Scientist: The target is an AraC effector-binding domain-containing protein from Bacteroidota: MVEIKQNIQVYGLVTELTKSQTDNSKIIQKHWKIFNEELNRLKLNQNGGNWTKYGITFKTDERYFYLAGIPSNKKMVPDYFINKEIPKGEYEIFTHQGKMENIKRTLHEIYKVILPKSELKIEDQRTTGFFHFEKYDHRFQWNKQTSMLDIYLPLNTRM

The starting design is a 70-residue minibinder: SDEDFDRFFDPDLLRELDQLMKEGRSEEAIARFREVQGEPFASFFSDEFLEEMLTFILGLIILLALFARQ

Here is the predicted structure of the unmutated complex.
């Protein structure tokens, strides 16, 4: 369990998804390519080996959306970037370590083993404005044993 | 277990569920997924979260990781 101590303002580009996971896998792949190219064009890439990007999945008016974004502020990004706030609070972090071809084992462990056997309470999307988010940073290397990816789930532990 | 992993990521099941979702039959897809996975999974997650899971979590995170790097 980790506490995010300050709200995080994420700015980026949003794409609408469908209800098909196979279509969405392709849509989100293309969306990341588009977003990364836009960051390059705008010279908004974070320097060197220290970078952070977020993927945020959310639902509005029964339609699903995905934001690919960077932590920033309104003055540093174009007006057409969309803002999503990650609220401060307590989160459960699941870290995938290893080659990304093994991500299915991590997902299985999270959703079939750890969460259902825990007393954890996942925060409702209606409260946070999103279901979960992924944090990508310089530790992420898609085909390396040392690669790390963090998946953040908001917890309903507020008193 | 390996059997539980294979039930979770069974390609034929996931294809069946994906087709139901495409057809707007999400309630049927959720019920089918709960039935196959059993307890404690079936009771732990809300319909809304399972819909999200069937819409993009199980396929999405794998493919996203390939393209999110610099």
């Amino acid at each position: 369990m980790v506490e995010i101590k300050q709200n995080i303002q994420v700015y980026g580009l949003v794409t609408e998804l469908t209800k098909s996971q196979t279509d969405n896998s392709k849509i989100i792949q293309k969306h990341w390519k588009i977003f990364n190219e836009e960051l390059n064009r705008l010279k908004l890439n974070q320097n060197g080996g220290n970078w952070t990007k977020y993927g945020i999945t959310f639902k509005t008016d029964e339609r699903y959306f995905y934001l690919a974004g960077i932590p920033s502020n309104k003055k540093m990004v174009p007006d057409y970037f969309i803002n999503k706030e990650i609220p401060k609070g307590e989160y459960e972090i699941f870290t995938h370590q290893g080659k990304m071809e093994n991500i299915k084992r991590t997902l299985h462990e999270i959703y079939k083993v750890i969460l259902p056997k825990s007393e954890l309470k996942i925060e409702d999307q209606r409260t946070t404005g999103f279901f979960h988010f992924e944090k990508y940073d310089h530790r992420f290397q898609w085909n390396k044993q040392t690669s790390m990816l963090d998946i953040y789930l908001p917890l309903n532990t507020r008193m | 277990s390996d059997e539980d992993f294979d039930r979770f990521f069974d390609p034929d099941l996931l294809r069946e569920l994906d087709q139901l979702m495409k057809e707007g039959r999400s309630e049927e897809a959720i019920a089918r997924f709960r039935e196959v996975q059993g307890e404690p999974f079936a009771s732990f997650f809300s319909d809304e979260f399972l819909e999200e899971m069937l819409t993009f979590i199980l396929g999405l995170i794998i493919l996203l990781a390939l393209f999110a790097r610099q």

How does it sit?

Colleague: Its first helix lies against target K104, R105, H108 and K112, and its second meets target K19 through T22. Binder F41, F44 and F45 cover the target patch around Y111 and P116, while helix 5 crosses target Y64, F131 and H132 before a trailing loop. Structures and outcomes alike are computed, by comparing predicted interfaces, rather than measured.

Scientist: Take binder substitutions Q37Y and L66I. Q37, in helix 3, hydrogen-bonds to target K112, and L66 grazes target W142.

Colleague: The modelled interaction gets much weaker. No reliable pose emerges, so contacts cannot explain why.

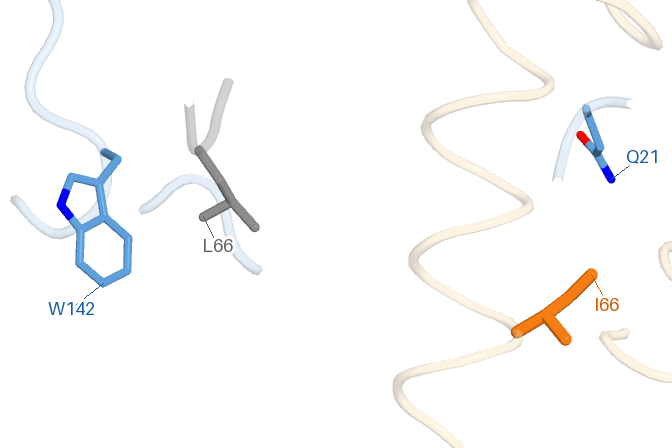
L66I, overlaid on the earlier pose near target Q21 and W142, with the old side chain gray, the new orange and target residues blue. Throughout, dashed lines are the polar contacts of just the one model drawn; the description keeps to bonds found in a majority of the models.

Scientist: What about F45Y and E52Y? F45 rests on target Y111, L115 and I122; E52 touches target T57, Y64 and F131 and hydrogen-bonds to H132.

Colleague: They are predicted to stabilize the complex, making this variant the parent for further substitutions. Y45 adds a hydrogen bond to target Y111's backbone, while Y52 keeps the H132 bond and packs against that ring. Either tyrosine may help by combining packing with a polar anchor.

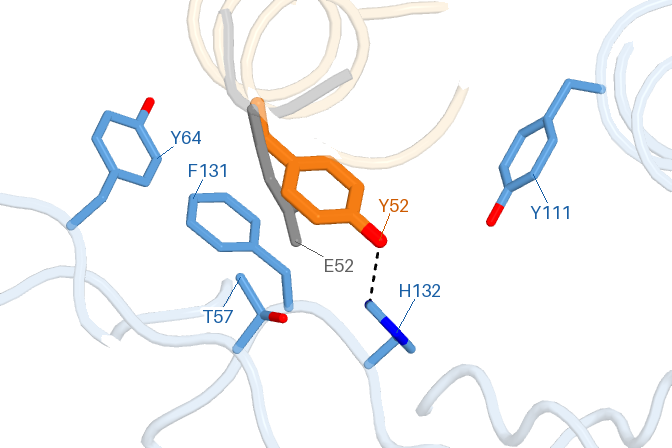
E52Y among target T57, Y64, Y111, F131 and H132.

Scientist: And D4A with F5I, in helix 1? D4 bonds to target H108 and K112, and F5 lies against target K104, R105 and H108.

Colleague: A large destabilization is predicted. I5 keeps those neighbours, but A4 loses the hydrogen bond and salt bridge, and the pose shifts. Removing an acid from this basic patch plausibly contributes.

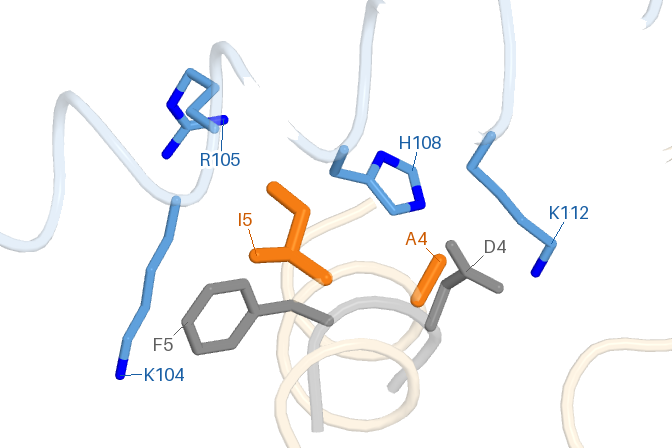
F5I and D4A beside target K104, R105, H108 and K112.

Scientist: In the tail, F67 touches target W32 and Q70 touches target N36. What do F67N and Q70Y do?

Colleague: The modelled interaction is essentially unchanged, so the parent stays. Neither new residue holds a lasting contact, suggesting the old ones matter little.

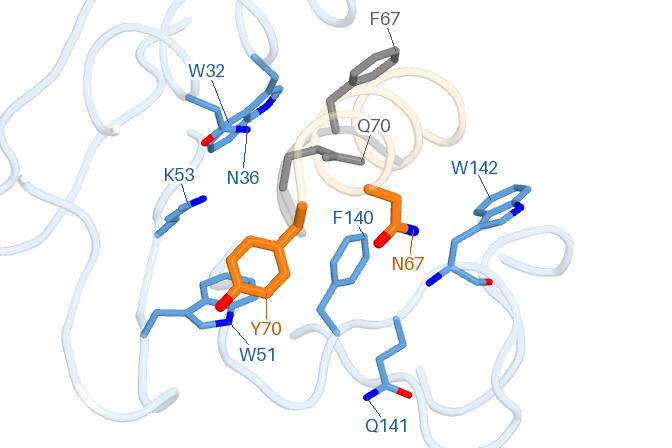
F67N and Q70Y near target W32, N36 and W142.

Scientist: How about F49M and L63S? F49 sits on target Y111 and I122; L63 brushes target S25 and Q29.

Colleague: Predicted stability holds level, and neither is kept. M49 meets target I122 and F131, while S63 settles against target S25, I28 and Q29. Methionine may be an adequate hydrophobic replacement.

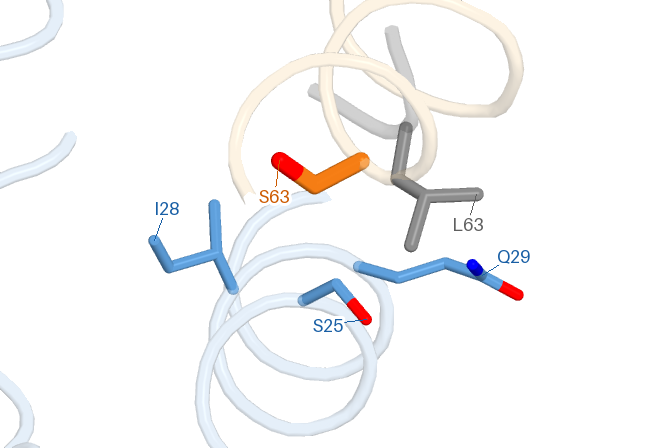
L63S beside target S25, I28 and Q29.

Scientist: Consider Q37W and L66W. In the parent, Q37 hydrogen-bonds to target K112 and L66 skims target F140.

Colleague: This variant is predicted to destabilize the complex greatly. W37 has only a backbone hydrogen bond with K112, and W66 lies on target Q29. Both aromatic replacements at 37 accompany large losses, suggesting a slim polar side chain fits there, though position 66 changes each time too.

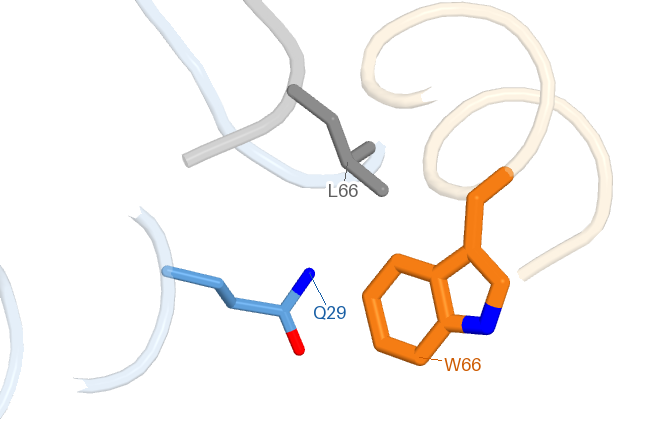
L66W near target Q29, with the old binder overlaid on the new pose.

Scientist: What of E48W and F67V? E48 forms salt bridges with target K59 and R126, close to D124 and F131; F67 contacts target W32.

Colleague: The modelled interaction weakens sharply. W48 lies against target D124, Q125 and F131 without salt bridges, and V67 grazes target Q29. Since F67 seemed dispensable earlier, lost charge pairing is the likelier cause.

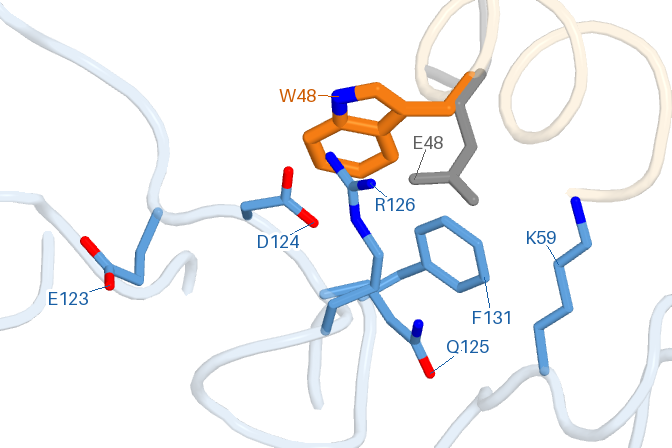
E48W among target K59, D124, Q125, R126 and F131.

Scientist: And D4T with F49Y? D4 engages target H108 and K112, and F49 touches target Y111 and I122.

Colleague: These are predicted to destabilize the complex. Y49 keeps its partners and adds target F131; T4 retains the H108 hydrogen bond but loses the K112 salt bridge. Again, the negative charge appears useful.

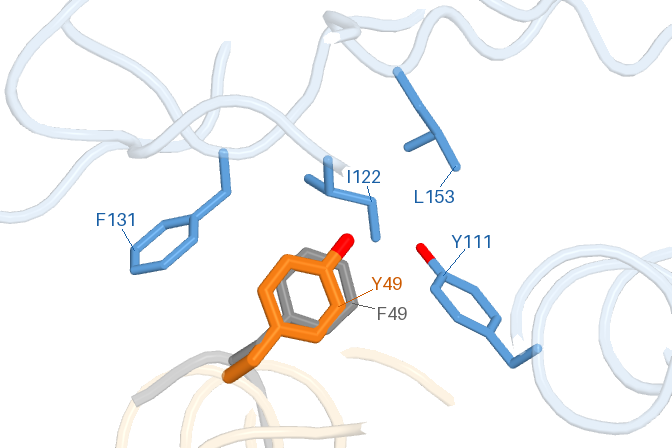
F49Y among target Y111, I122, F131 and L153.

Scientist: Just past helix 5, L60 has no steady partner and L63 brushes target S25 and Q29. What happens with L60Q and L63A?

Colleague: The modelled interaction gets stronger, and this becomes the parent. Q60 lightly touches target S25, H132 and E134, while A63 nestles against target S25 and I28. Glutamine may suit those polar neighbours, or alanine may allow closer seating.

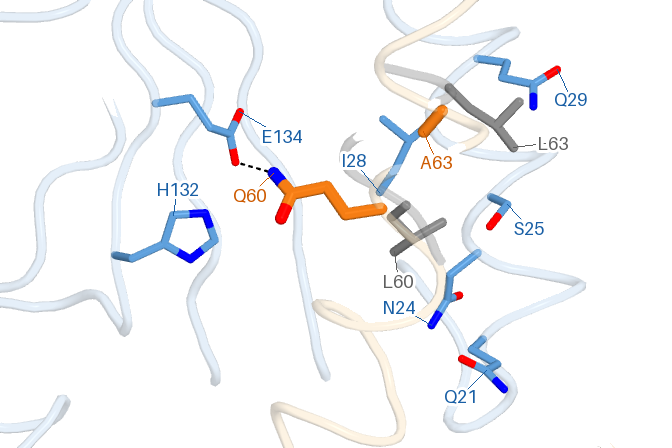
L63A and L60Q near target S25, I28, H132 and E134.

Scientist: What about S1T and Y45L? S1 grazes target H108; Y45 bonds to target Y111's backbone and contacts P116 and I122.

Colleague: Predicted stability falls steeply. T1 sits much as serine did, but L45 loses the hydrogen bond and scarcely reaches Y111 and I122. Leucine is probably too short for this patch.

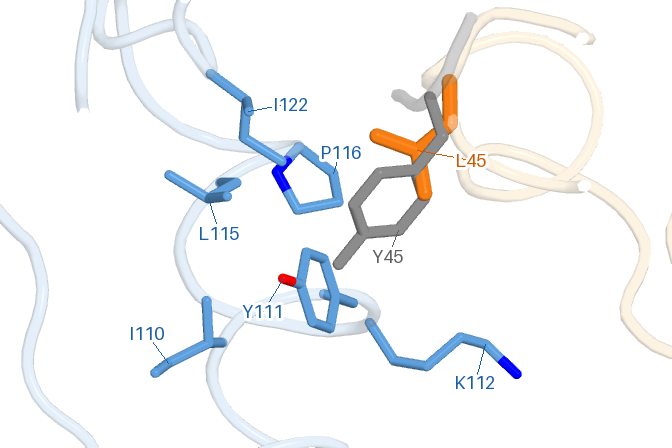
Y45L beside target Y111, L115, P116 and I122.

Scientist: Take F44I and F56M. F44 covers target L115, P116 and I122, and F56 touches target L17, I28, T57, Y66 and H132.

Colleague: The modelled interaction gets weaker. I44 retains only P116, and M56 loses Y66 and H132. Both rings seem to span more surface than their replacements, and either loss could matter.

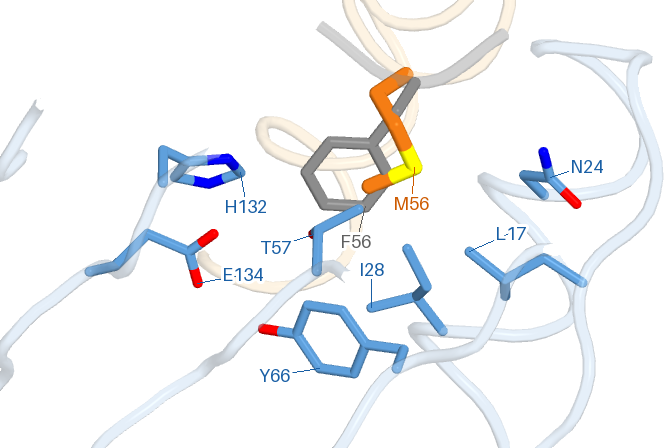
F56M among target L17, I28, T57, Y66 and H132.

Scientist: And F67G with R69H? F67 rests on target W32, and R69 has a backbone hydrogen bond with target K53.

Colleague: The pair is predicted to stabilize the complex and is carried forward. G67 has no persistent contact, and H69 only brushes K53. Binder Y52 gains a hydrogen bond to target Y111, but the local contacts don't explain the improvement.

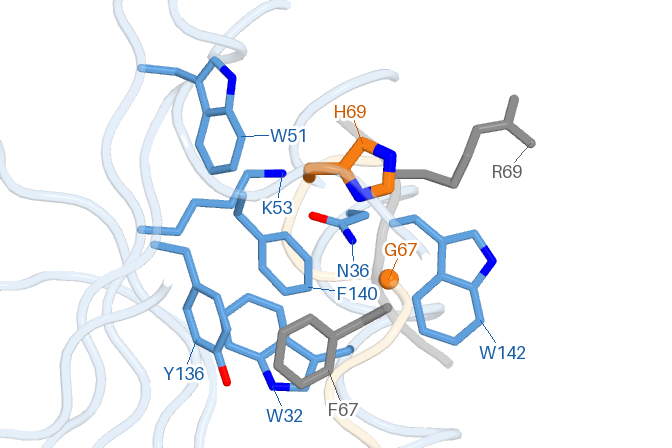
F67G and R69H near target W32 and K53.

Scientist: How do S26E and F44Y fare? S26, in helix 3, skims target K19; F44 covers target L115, P116 and I122.

Colleague: The prediction hardly moves, so the parent stays. E26 forms a salt bridge with K19, and Y44 bonds to target L120's backbone but leaves I122. The new bonds may only repay the cost of displacing water.

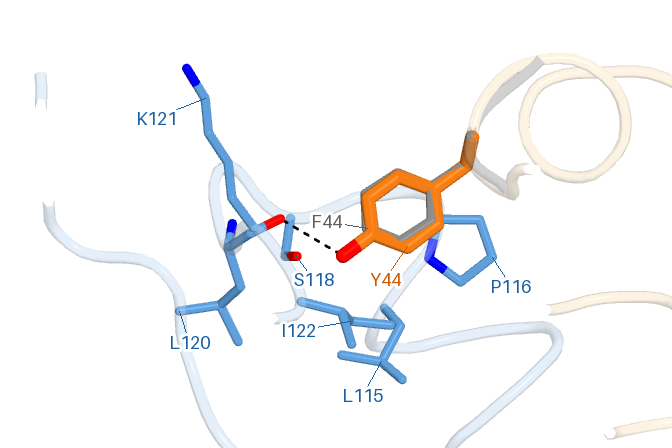
F44Y beside target L115, P116, L120 and I122.

Scientist: Suppose F44Y, on that same patch, comes with I62L. I62 touches target H132, E134 and I151.

Colleague: Modelled binding is again similar, and neither is kept. Y44 retains its packing and adds the L120 bond, while L62 meets target I103 and E134. Either aromatic ring apparently serves at 44.

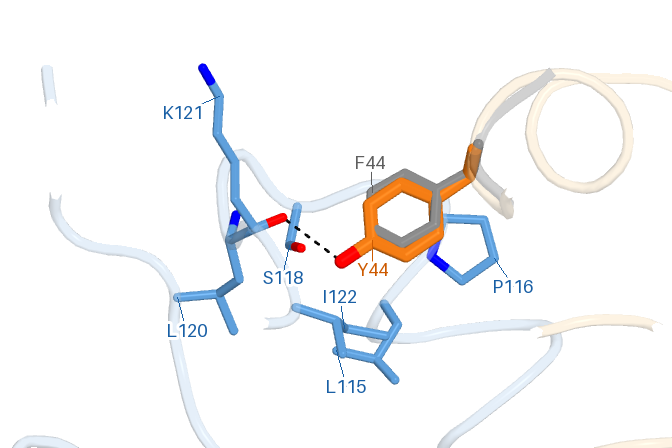
F44Y near target L115, P116, L120 and I122.

Scientist: What about D18S and Y45N? D18, in helix 2, hydrogen-bonds to target S20, T22 and Q21's backbone; Y45 packs around target Y111 and bonds to its backbone.

Colleague: They are predicted to destabilize the complex severely. The pose is too uncertain to assign contacts, though shortening both side chains could remove separate anchors.

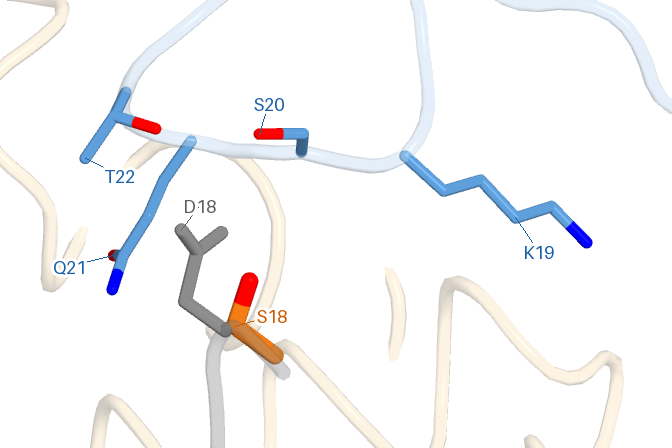
D18S beside target K19, S20, Q21 and T22.

Scientist: And F44L with I61V? F44 lies on target L115, P116 and I122, and I61 on target N24 and I28.

Colleague: A much weaker interaction is modelled. L44 keeps only P116, and V61 moves to target I103 and K104. As with isoleucine, losing the ring at 44 may hurt, but so might the loop's rearrangement.

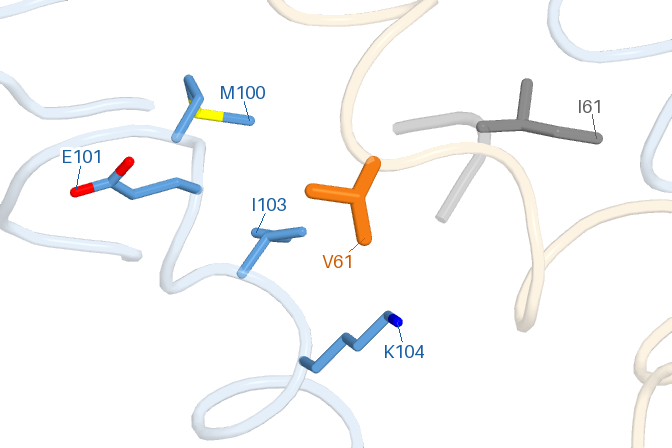
I61V near target I103 and K104, with the old binder overlaid on the new pose.

Scientist: Consider F9L and L14V. F9 contacts target K104, L107 and H108, while L14 grazes target Q21.

Colleague: The complex is predicted to be far less stable. V14 still grazes Q21, but L9 reaches only K104, and binder D2 loses its salt bridge with target R105. The phenyl ring probably helps seat helix 1.

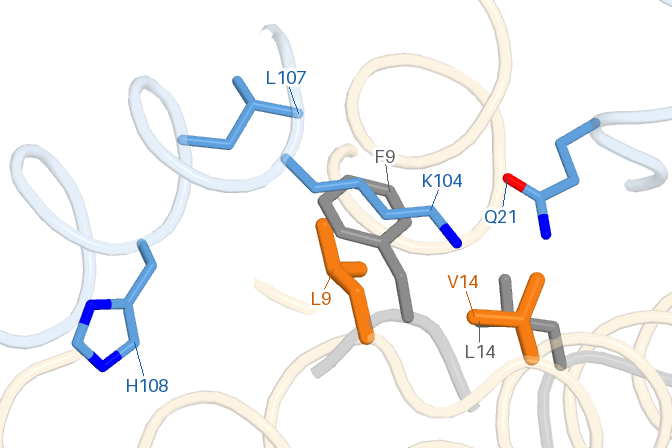
F9L and L14V near target Q21, K104, L107 and H108.

Scientist: What do L58V and L66P do? L58 brushes target Q21, and L66 skims target Q29, F140 and W142.

Colleague: They leave the modelled interaction about as strong, and aren't kept. V58 has no steady partner, while P66 lies against target W32, Y136 and F140. Extra packing this far along the tail seems to add little.

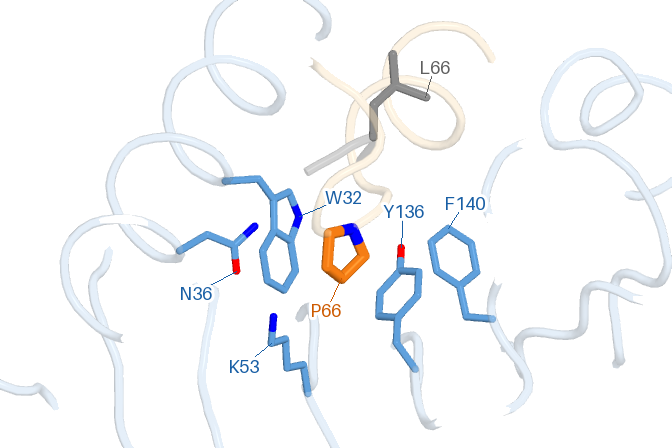
L66P near target W32, Y136 and F140, with the old binder overlaid on the new pose.

Scientist: Which design is best overall?

Colleague: The one carrying F45Y, E52Y, L60Q, L63A, F67G and R69H, with a confident modelled interface and a predicted interaction far stronger than at the start: SDEDFDRFFDPDLLRELDQLMKEGRSEEAIARFREVQGEPFASFYSDEFLEYMLTFILGQIIALALGAHQ

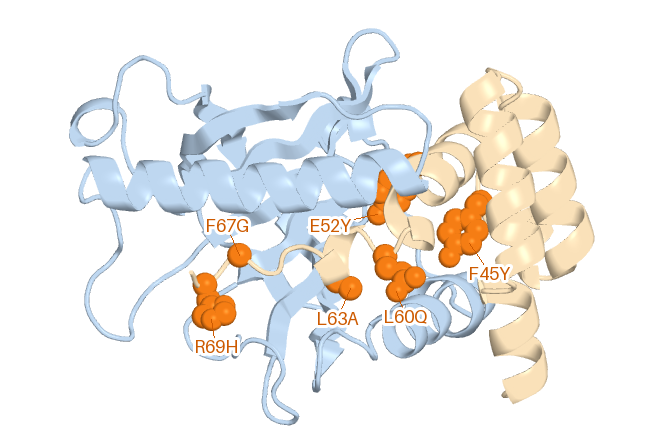
The final complex, target pale blue and binder pale orange, with side chains that differ from the start as orange spheres.

Scientist: So what does this target want from a binder?

Colleague: Substitutions come in pairs, so individual roles are inferred. The predictions favor aromatic rings at binder 9, against target L107 and H108; at 44, over target L115, P116 and I122; and at 56, against target Y66 and H132. They favor tyrosines at 45 and 52, which pack and hydrogen-bond around target Y111 and H132. Acids suit binder 4 and 48, facing target K112 and K59, while binder D18 and Q37 supply hydrogen bonds. Small or polar residues suit loop positions 60, 63 and 67. The predictions argue against removing those acids, putting a bulky aromatic at 37, or trading the rings at 9, 44, 45 and 56 for nonaromatic side chains.